User: The target is a bacterial cytotoxin: MKIVRTDAFKKDFEKLPKTIQEKFEKKIILFISNIKHPSLRVKKMKGHKNRWEASIDMFYRFTFEIHQDFYLFRRIGPHDDVLKRL

The starting design is an 89-residue minibinder: MSKEKRKILIKVLKFYVSFYGDSNFKNLFNHHGGSGFAFFDRLKRALKEEGFTEEDIKWMEKVLKKYEEKHLKYFEKIFLELEKEELKQ

The predicted pose of the binder on its target:
């Protein structure tokens, strides 16, 4: 399964603290290995057709879509910000 | 076991190249120091934390070395083709 990201995700990521960027790098290894890993806390977002949320840590999340051949990473950042901007 | 982990490593490398661009990977072994080494060292540490062995890491280094070698040859080919087109005008 391929991973694609939006321009918004790229910009969001560049604004993150370096420590959060490094945590994401570790989480992506888990995501690629096993998307159901408990620490990812993957869940479908209420009220959206194809929006999923995964945890970087207690305060930071990223959102994505699931397609037949790829994941589309949409936003990344603090939990409240990610929920507003989908 | 190492075969499944190598498939995962390839996917991780594809993501990192796509995500950060391939500059950190195409000059890793021909240039010393700088952001390329720090980035690769961080990747290796993250992989070890997730249970990849030193043997897995060595295999990944072989893959990246081949990538760098092919990338250099590809650039040489492109520049030769461009030179030919300039001379045709």
């Amino acid at each position: 399964m391929k991973i694609v990201r939006t321009d918004a995700f790229k910009k969001d990521f560049e604004k993150l603290p370096k420590t959060i960027q490094e945590k994401f790098e570790k989480k992506i290894i888990l995501f690629i290995s096993n998307i159901k890993h408990p620490s990812l806390r993957v869940k479908k977002m209420k009220g959206h057709k194809n929006r999923w949320e995964a945890s970087i840590d207690m305060f930071y999340r990223f959102t994505f879509e699931i397609h037949q051949d790829f994941y589309l990473f949409r936003r990344i950042g603090p939990h409240d910000d990610v929920l507003k901007r989908l | 076991m190492s075969k499944e982990k190598r498939k995962i490593l390839i996917k991780v490398l594809k993501f990192y190249v796509s995500f950060y661009g391939d500059s950190n990977f195409k000059n890793l072994f021909n240039h010393h120091g700088g952001s390329g080494f720090a980035f690769f060292d961080r990747l290796k540490r993250a992989l070890k934390e997730e249970g990849f062995t030193e043997e897995d890491i060595k295999w990944m280094e072989k893959v990246l070395k081949k990538y760098e070698e092919k990338h250099l040859k590809y650039f040489e080919k492109i520049f030769l083709e461009l030179e030919k087109e300039e001379l045709k005008q």

Where do they meet?

Expert: Binder helix 1 lays F15 and F19 over a patch that includes target I3, R5, F13 and F24, while binder Y16 and Y20 reach target E25. Helix 3 meets target I29 and L30 and forms salt bridges with target E25 and K26. All structures and effects here come from comparing computed models, not from measurements.

User: Call the best design so far the template. True or false: V12M, F19V and Y20A together would impair recognition of the target.

Expert: True; predicted recognition is severely impaired. In the template, V12 touches target I29 and I32, F19 nestles among target R5, F9, F13 and F24, and Y20 hydrogen-bonds to target E25. The mutant has no reliable placement. Losing both rings may leave the interface underfilled, but no single mutation can be blamed.

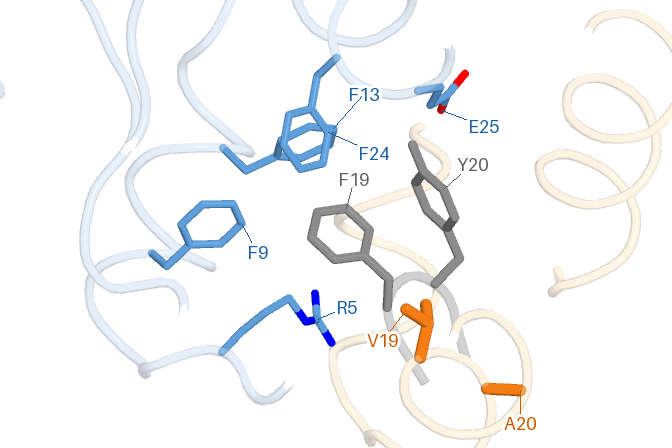
F19V and Y20A by target R5, F9, F13, F24 and E25, with old side chains gray, new ones orange and target residues blue. In every panel, a dashed line is a polar contact in that particular model; the text counts only contacts that most of the models share.

User: My budget only covers mutants that improve binding. Does F19W with R42L and E50M qualify?

Expert: It doesn't; predicted binding drops steeply. Tryptophan adds bulk beside the target's aromatic cluster, leucine cannot keep binder R42's salt bridge to target E25, and methionine replaces a glutamate lying against target I29 and L30. No dependable complex emerges, so crowding and lost charge pairing are only possible causes.

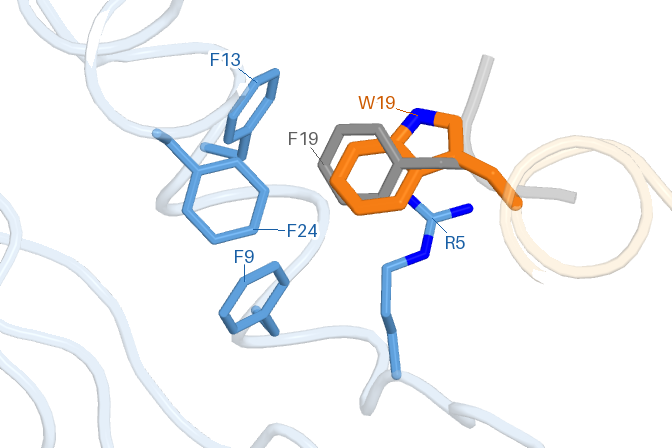
F19W beside target R5, F9, F13 and F24.

User: Identify the impact of K11Q plus F15L on binding strength.

Expert: Predicted strength decreases. Binder K11 rests on target I32, and binder F15 spans target I3, F24 and I28. The smaller replacements may cover this nonpolar surface less well, though the mutant's position is too uncertain to tell.

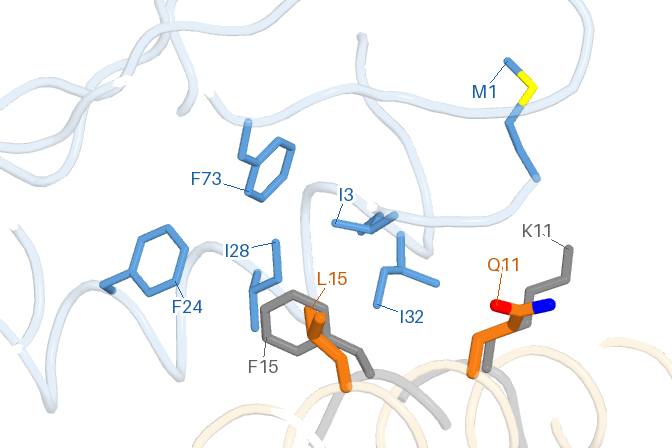
F15L and K11Q near target I3, F24, I28 and I32.

User: Tag the Y16F mutant as better, worse or tie.

Expert: Better, by prediction, so it becomes the template. The tyrosine hydrogen-bonds to the backbone of target E25 and leans on target E25 and I28. Phenylalanine gives up the bond but keeps the packing, while binder F15 gains contact with target I32, binder F39 gains target E25, and binder E50 loses target I29. Perhaps the hydroxyl's bond does not repay the cost of taking it out of water.

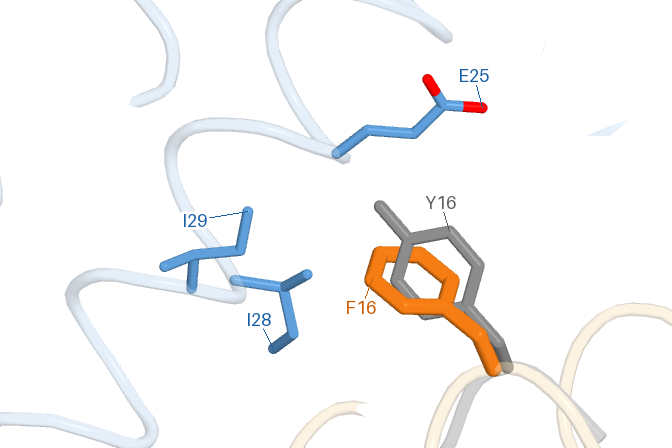
Y16F beside target E25, I28 and I29.

User: Would the mutant with F19E and L47F bind less or more avidly than the template?

Expert: Far less avidly, the prediction says, with no trustworthy bound arrangement. F19E puts a charge where a ring meets target F9, F13 and F24, and L47F enlarges a side chain touching target I29. Burying a carboxylate is usually costly, but the effects are not separated here.

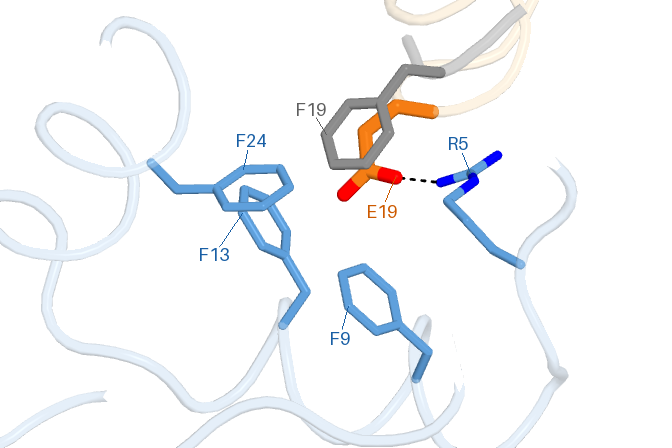
F19E with target R5, F9, F13 and F24.

User: Does A46K outperform the template at binding?

Expert: No, it is predicted to underperform. Binder A46 only grazes target K26 and I29, whereas lysine contacts target E25 and K26 and forms a salt bridge with the former. That bridge may be offset by placing another positive charge near target K26 and binder R42.

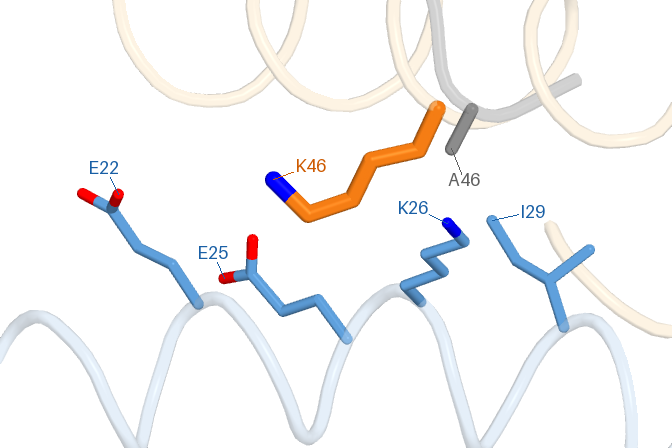
A46K near target E22, E25, K26 and I29.

User: I8Q would impair recognition of the target. True?

Expert: True, modelled recognition is impaired. Both side chains touch target S33, and the mutant even adds a backbone hydrogen bond between binder S18 and target R5, plus contact between binder E50 and target I29. The contacts do not explain the decline.

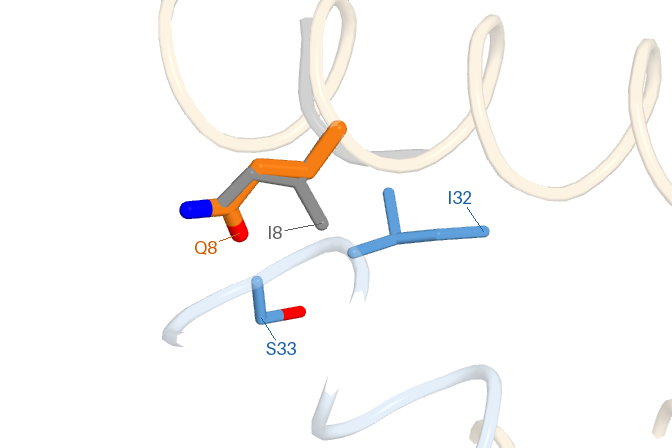
I8Q beside target I32 and S33.

User: If I can only pay for improved binding, does F19Y qualify?

Expert: It doesn't; expected binding goes down. Tyrosine still meets target R5, F13 and F24 but loses target F9 and the backbone hydrogen bond to R5, which now involves binder S18. The added hydroxyl probably fits poorly in this largely nonpolar pocket.

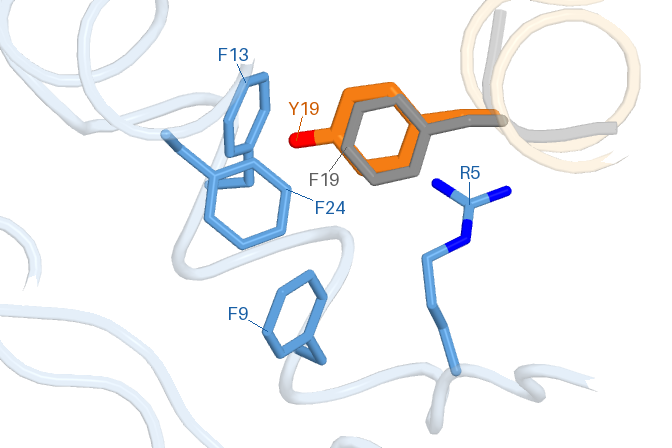
F19Y among target R5, F9, F13 and F24.

User: What do F39A and R42Y together do to binding strength?

Expert: Computed strength decreases sharply. In the template, F39 lies against target E25, and R42 forms salt bridges with target E22 and E25. The mutant cannot be placed with confidence, plausibly because it offers these glutamates both less surface and less positive charge.

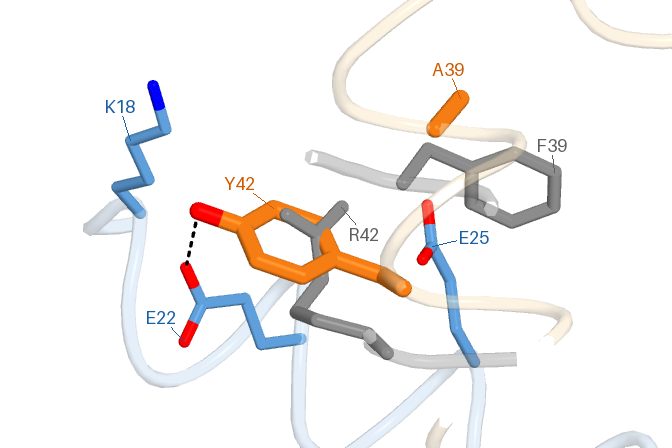
R42Y and F39A near target K18, E22 and E25.

User: Better, worse or tie for L43M?

Expert: Worse, as modelled. Leucine sits firmly against target I29, while methionine only brushes it, although binder F16 now reaches that residue. Leucine's branched shape seems to fit this spot more closely.

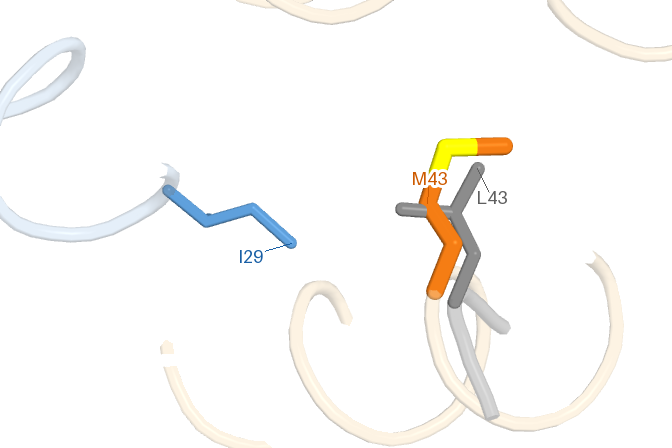
L43M beside target I29.

User: Is E50K expected to bind less or more avidly than the template?

Expert: Much less avidly in the prediction, which settles on no clear binding mode. Binder E50 touches target L30 and has no salt bridge with the target to lose. Lysine might be repelled by target K26 or upset the binder's own charge pairs, but the contacts leave this open.

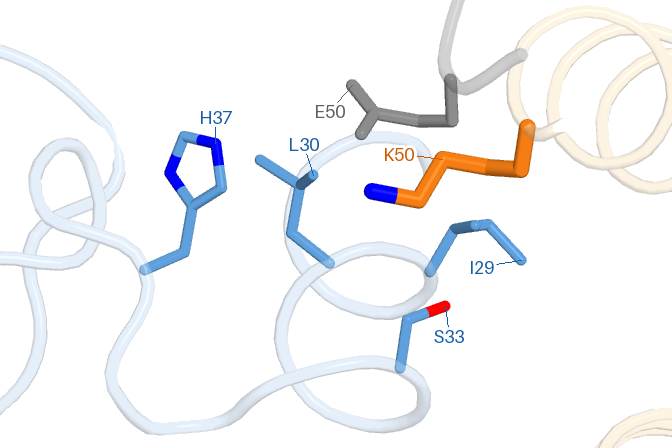
E50K near target I29, L30, S33 and H37.

User: Does the E76N mutant outperform the template?

Expert: No, they are predicted to perform alike, and the mutation is not kept. Position 76 is on binder helix 4, where neither side chain makes lasting contact with the target.

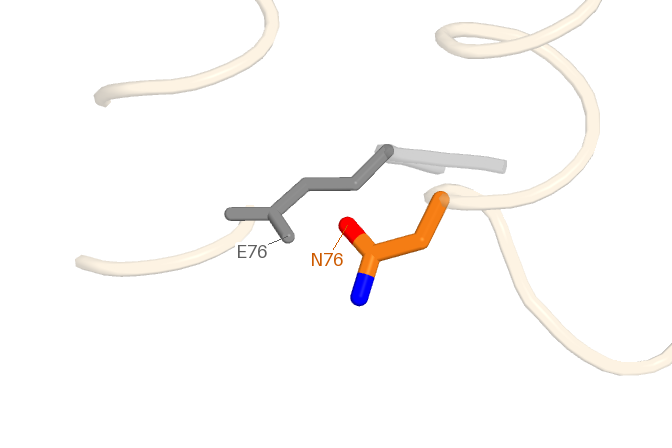
E76N, with the old binder overlaid on the new pose and no target residue close enough to draw.

User: Combining Y20S, R42E and L43M would impair recognition. Is that true?

Expert: True; predicted recognition suffers badly, and no credible complex forms. Template Y20 hydrogen-bonds to target E25, R42 pairs with target E22 and E25, and L43 covers target I29. Serine probably falls short of its partner, and glutamate would face like charges. L43M is already unfavorable alone.

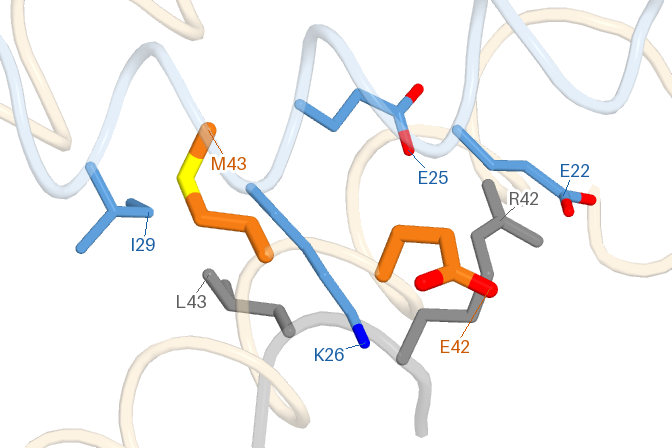
R42E and L43M with target E22, E25, K26 and I29.

User: Does Y20E earn a place in a budget reserved for improved binding?

Expert: It doesn't; computed binding goes down. The tyrosine's packing and hydrogen bond with target E25 give way to a negative charge close to that same glutamate. Repulsion and the lost ring likely outweigh a new backbone hydrogen bond between binder S18 and target R5.

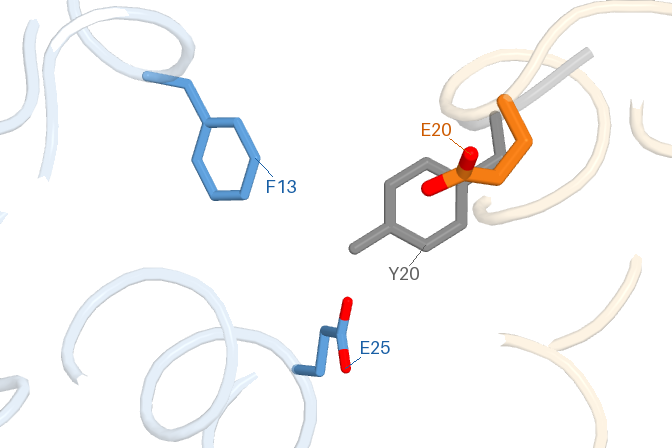
Y20E beside target F13 and E25.

User: Identify the effect of R42K on binding strength.

Expert: Predicted strength decreases greatly. Arginine bridges target E22 and E25, while the lysine mutant has no well-defined position on the target. Since the charge is unchanged, arginine's reach and its broad hydrogen-bonding group appear to matter.

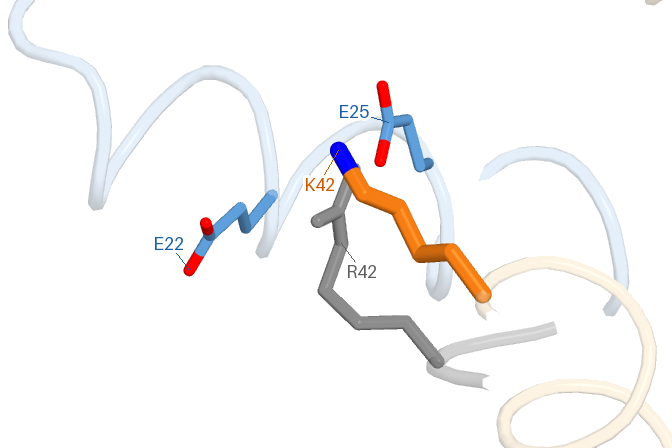
R42K beside target E22 and E25.

User: Tag the mutant carrying F39P, E50L and L80E: better, worse or tie.

Expert: Better in the prediction, and all three enter the template. Binder L50 covers target I29 as well as L30, where glutamate reaches only L30. Binder P39 gives up the ring's contact with target E25, and position 80 stays off the interface. Binder F16 also loses target I28, and binder R42 its salt bridge to target E22. Leucine's match to a hydrophobic patch is a plausible source of the gain, but no mutant isolates it.

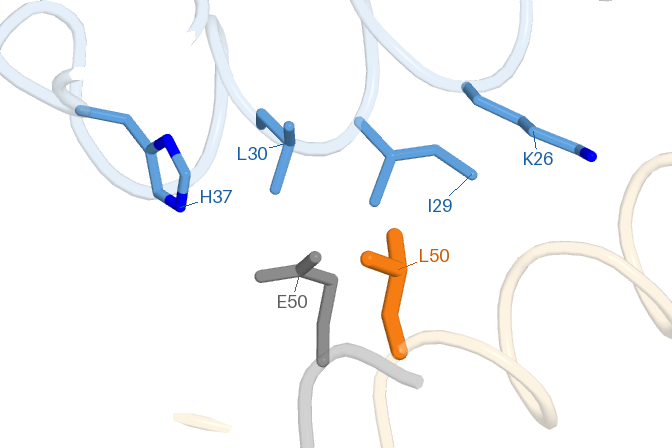
E50L near target K26, I29, L30 and H37.

User: With V12S and F19M, would the binder hold the target less or more avidly?

Expert: More avidly, as computed, so both are carried forward. Serine only skims target I29 and I32, which valine contacts fully. Methionine keeps target R5, F13 and F24 but lets go of F9. Binder F15 trades target I32 for R5, and binder S18 gains hydrogen bonds to R5, including through the backbone. A smaller residue at 12 and a flexible one at 19 may together let helix 1 settle toward target R5.

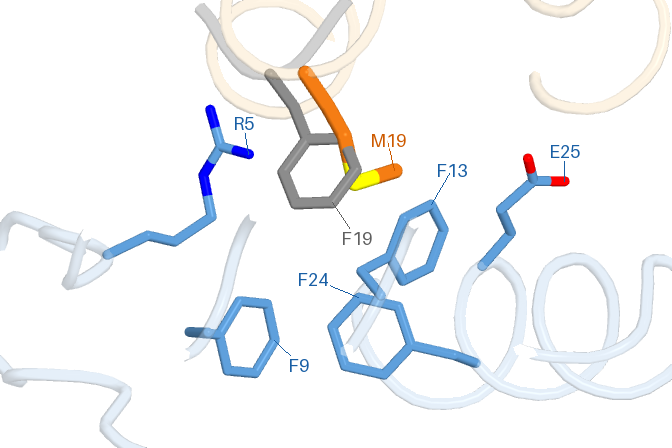
F19M among target R5, F9, F13, F24 and E25.

User: Does L43K outdo this template at binding?

Expert: No, it is predicted to underperform by a wide margin. Leucine shields target I29, and with lysine there is no convincing bound structure. A charge is probably hard to bury against that hydrophobic side chain.

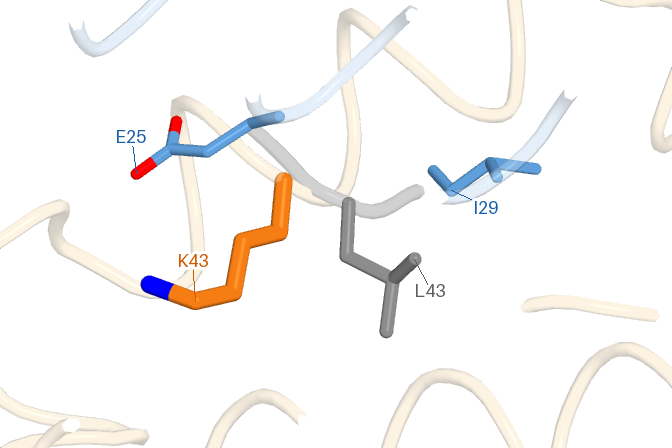
L43K beside target E25 and I29.

User: True or false: E4H, K11Y and K14H together would impair recognition.

Expert: False; predicted recognition stays about steady, and the template is unchanged. Binder Y11 reaches target M1 and K2 in addition to the lysine's partner, I32. Binder H4 newly grazes target S33, and position 14 shifts its light touch from target K2 to I3. Binder M19 gains target F9 and K10, and binder D22 forms a salt bridge with target R5 as binder S18 loses a hydrogen bond to it. The added contacts bring no clear benefit.

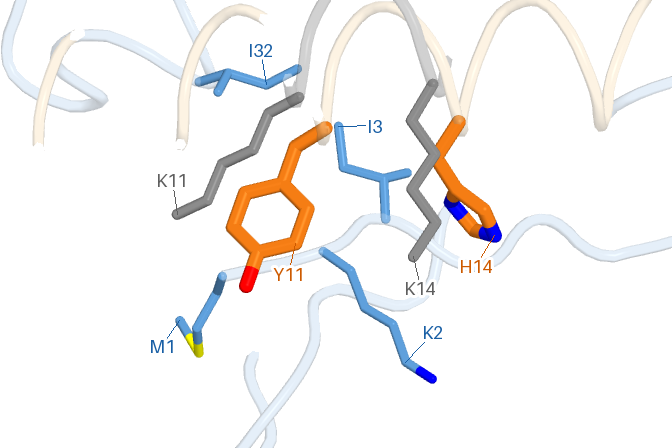
K11Y and K14H near target M1, K2, I3 and I32.

User: Which design comes out best overall?

Expert: The one carrying V12S, Y16F, F19M, F39P, E50L and L80E: MSKEKRKILIKSLKFFVSMYGDSNFKNLFNHHGGSGFAPFDRLKRALKELGFTEEDIKWMEKVLKKYEEKHLKYFEKIFEELEKEELKQ

It is predicted to bind far better than the starting design, with a confidently modelled interface.

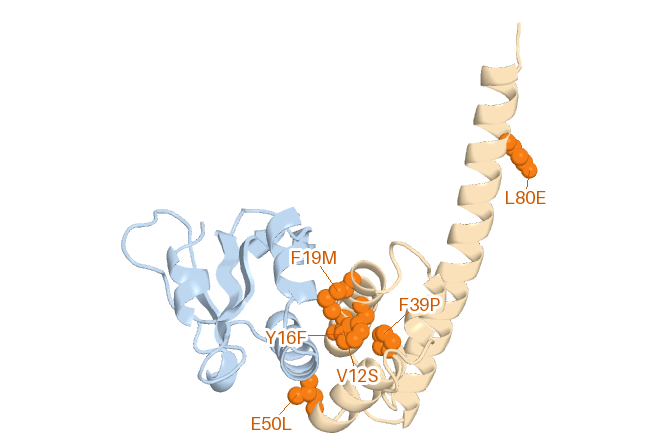
The final complex, with the target pale blue, the binder pale orange and side chains that differ from the start as orange spheres.

User: What does this target want from a binder?

Expert: On helix 1, the predictions favor nonpolar side chains at 15, 16 and 19: F15 over target I3, F24 and I28, phenylalanine rather than tyrosine at 16, and phenylalanine or, alongside S12, methionine at 19 against target F13 and F24. Binder I8 and K11 cover target S33 and I32, and binder S18 hydrogen-bonds to target R5.

Around target E22 and E25, they favor tyrosine at binder position 20 and specifically arginine at 42. Further along helix 3, leucines at 43, 47 and 50 cover the target's I29 and L30 patch, with binder E49 pairing with target K26.

Single mutations argue against lysine at binder positions 42, 43, 46 and 50, glutamate at 20, tyrosine at 19, methionine at 43 and glutamine at 8. The predictions seem to reward a close fit of shape and polarity more than an extra hydrogen bond or salt bridge.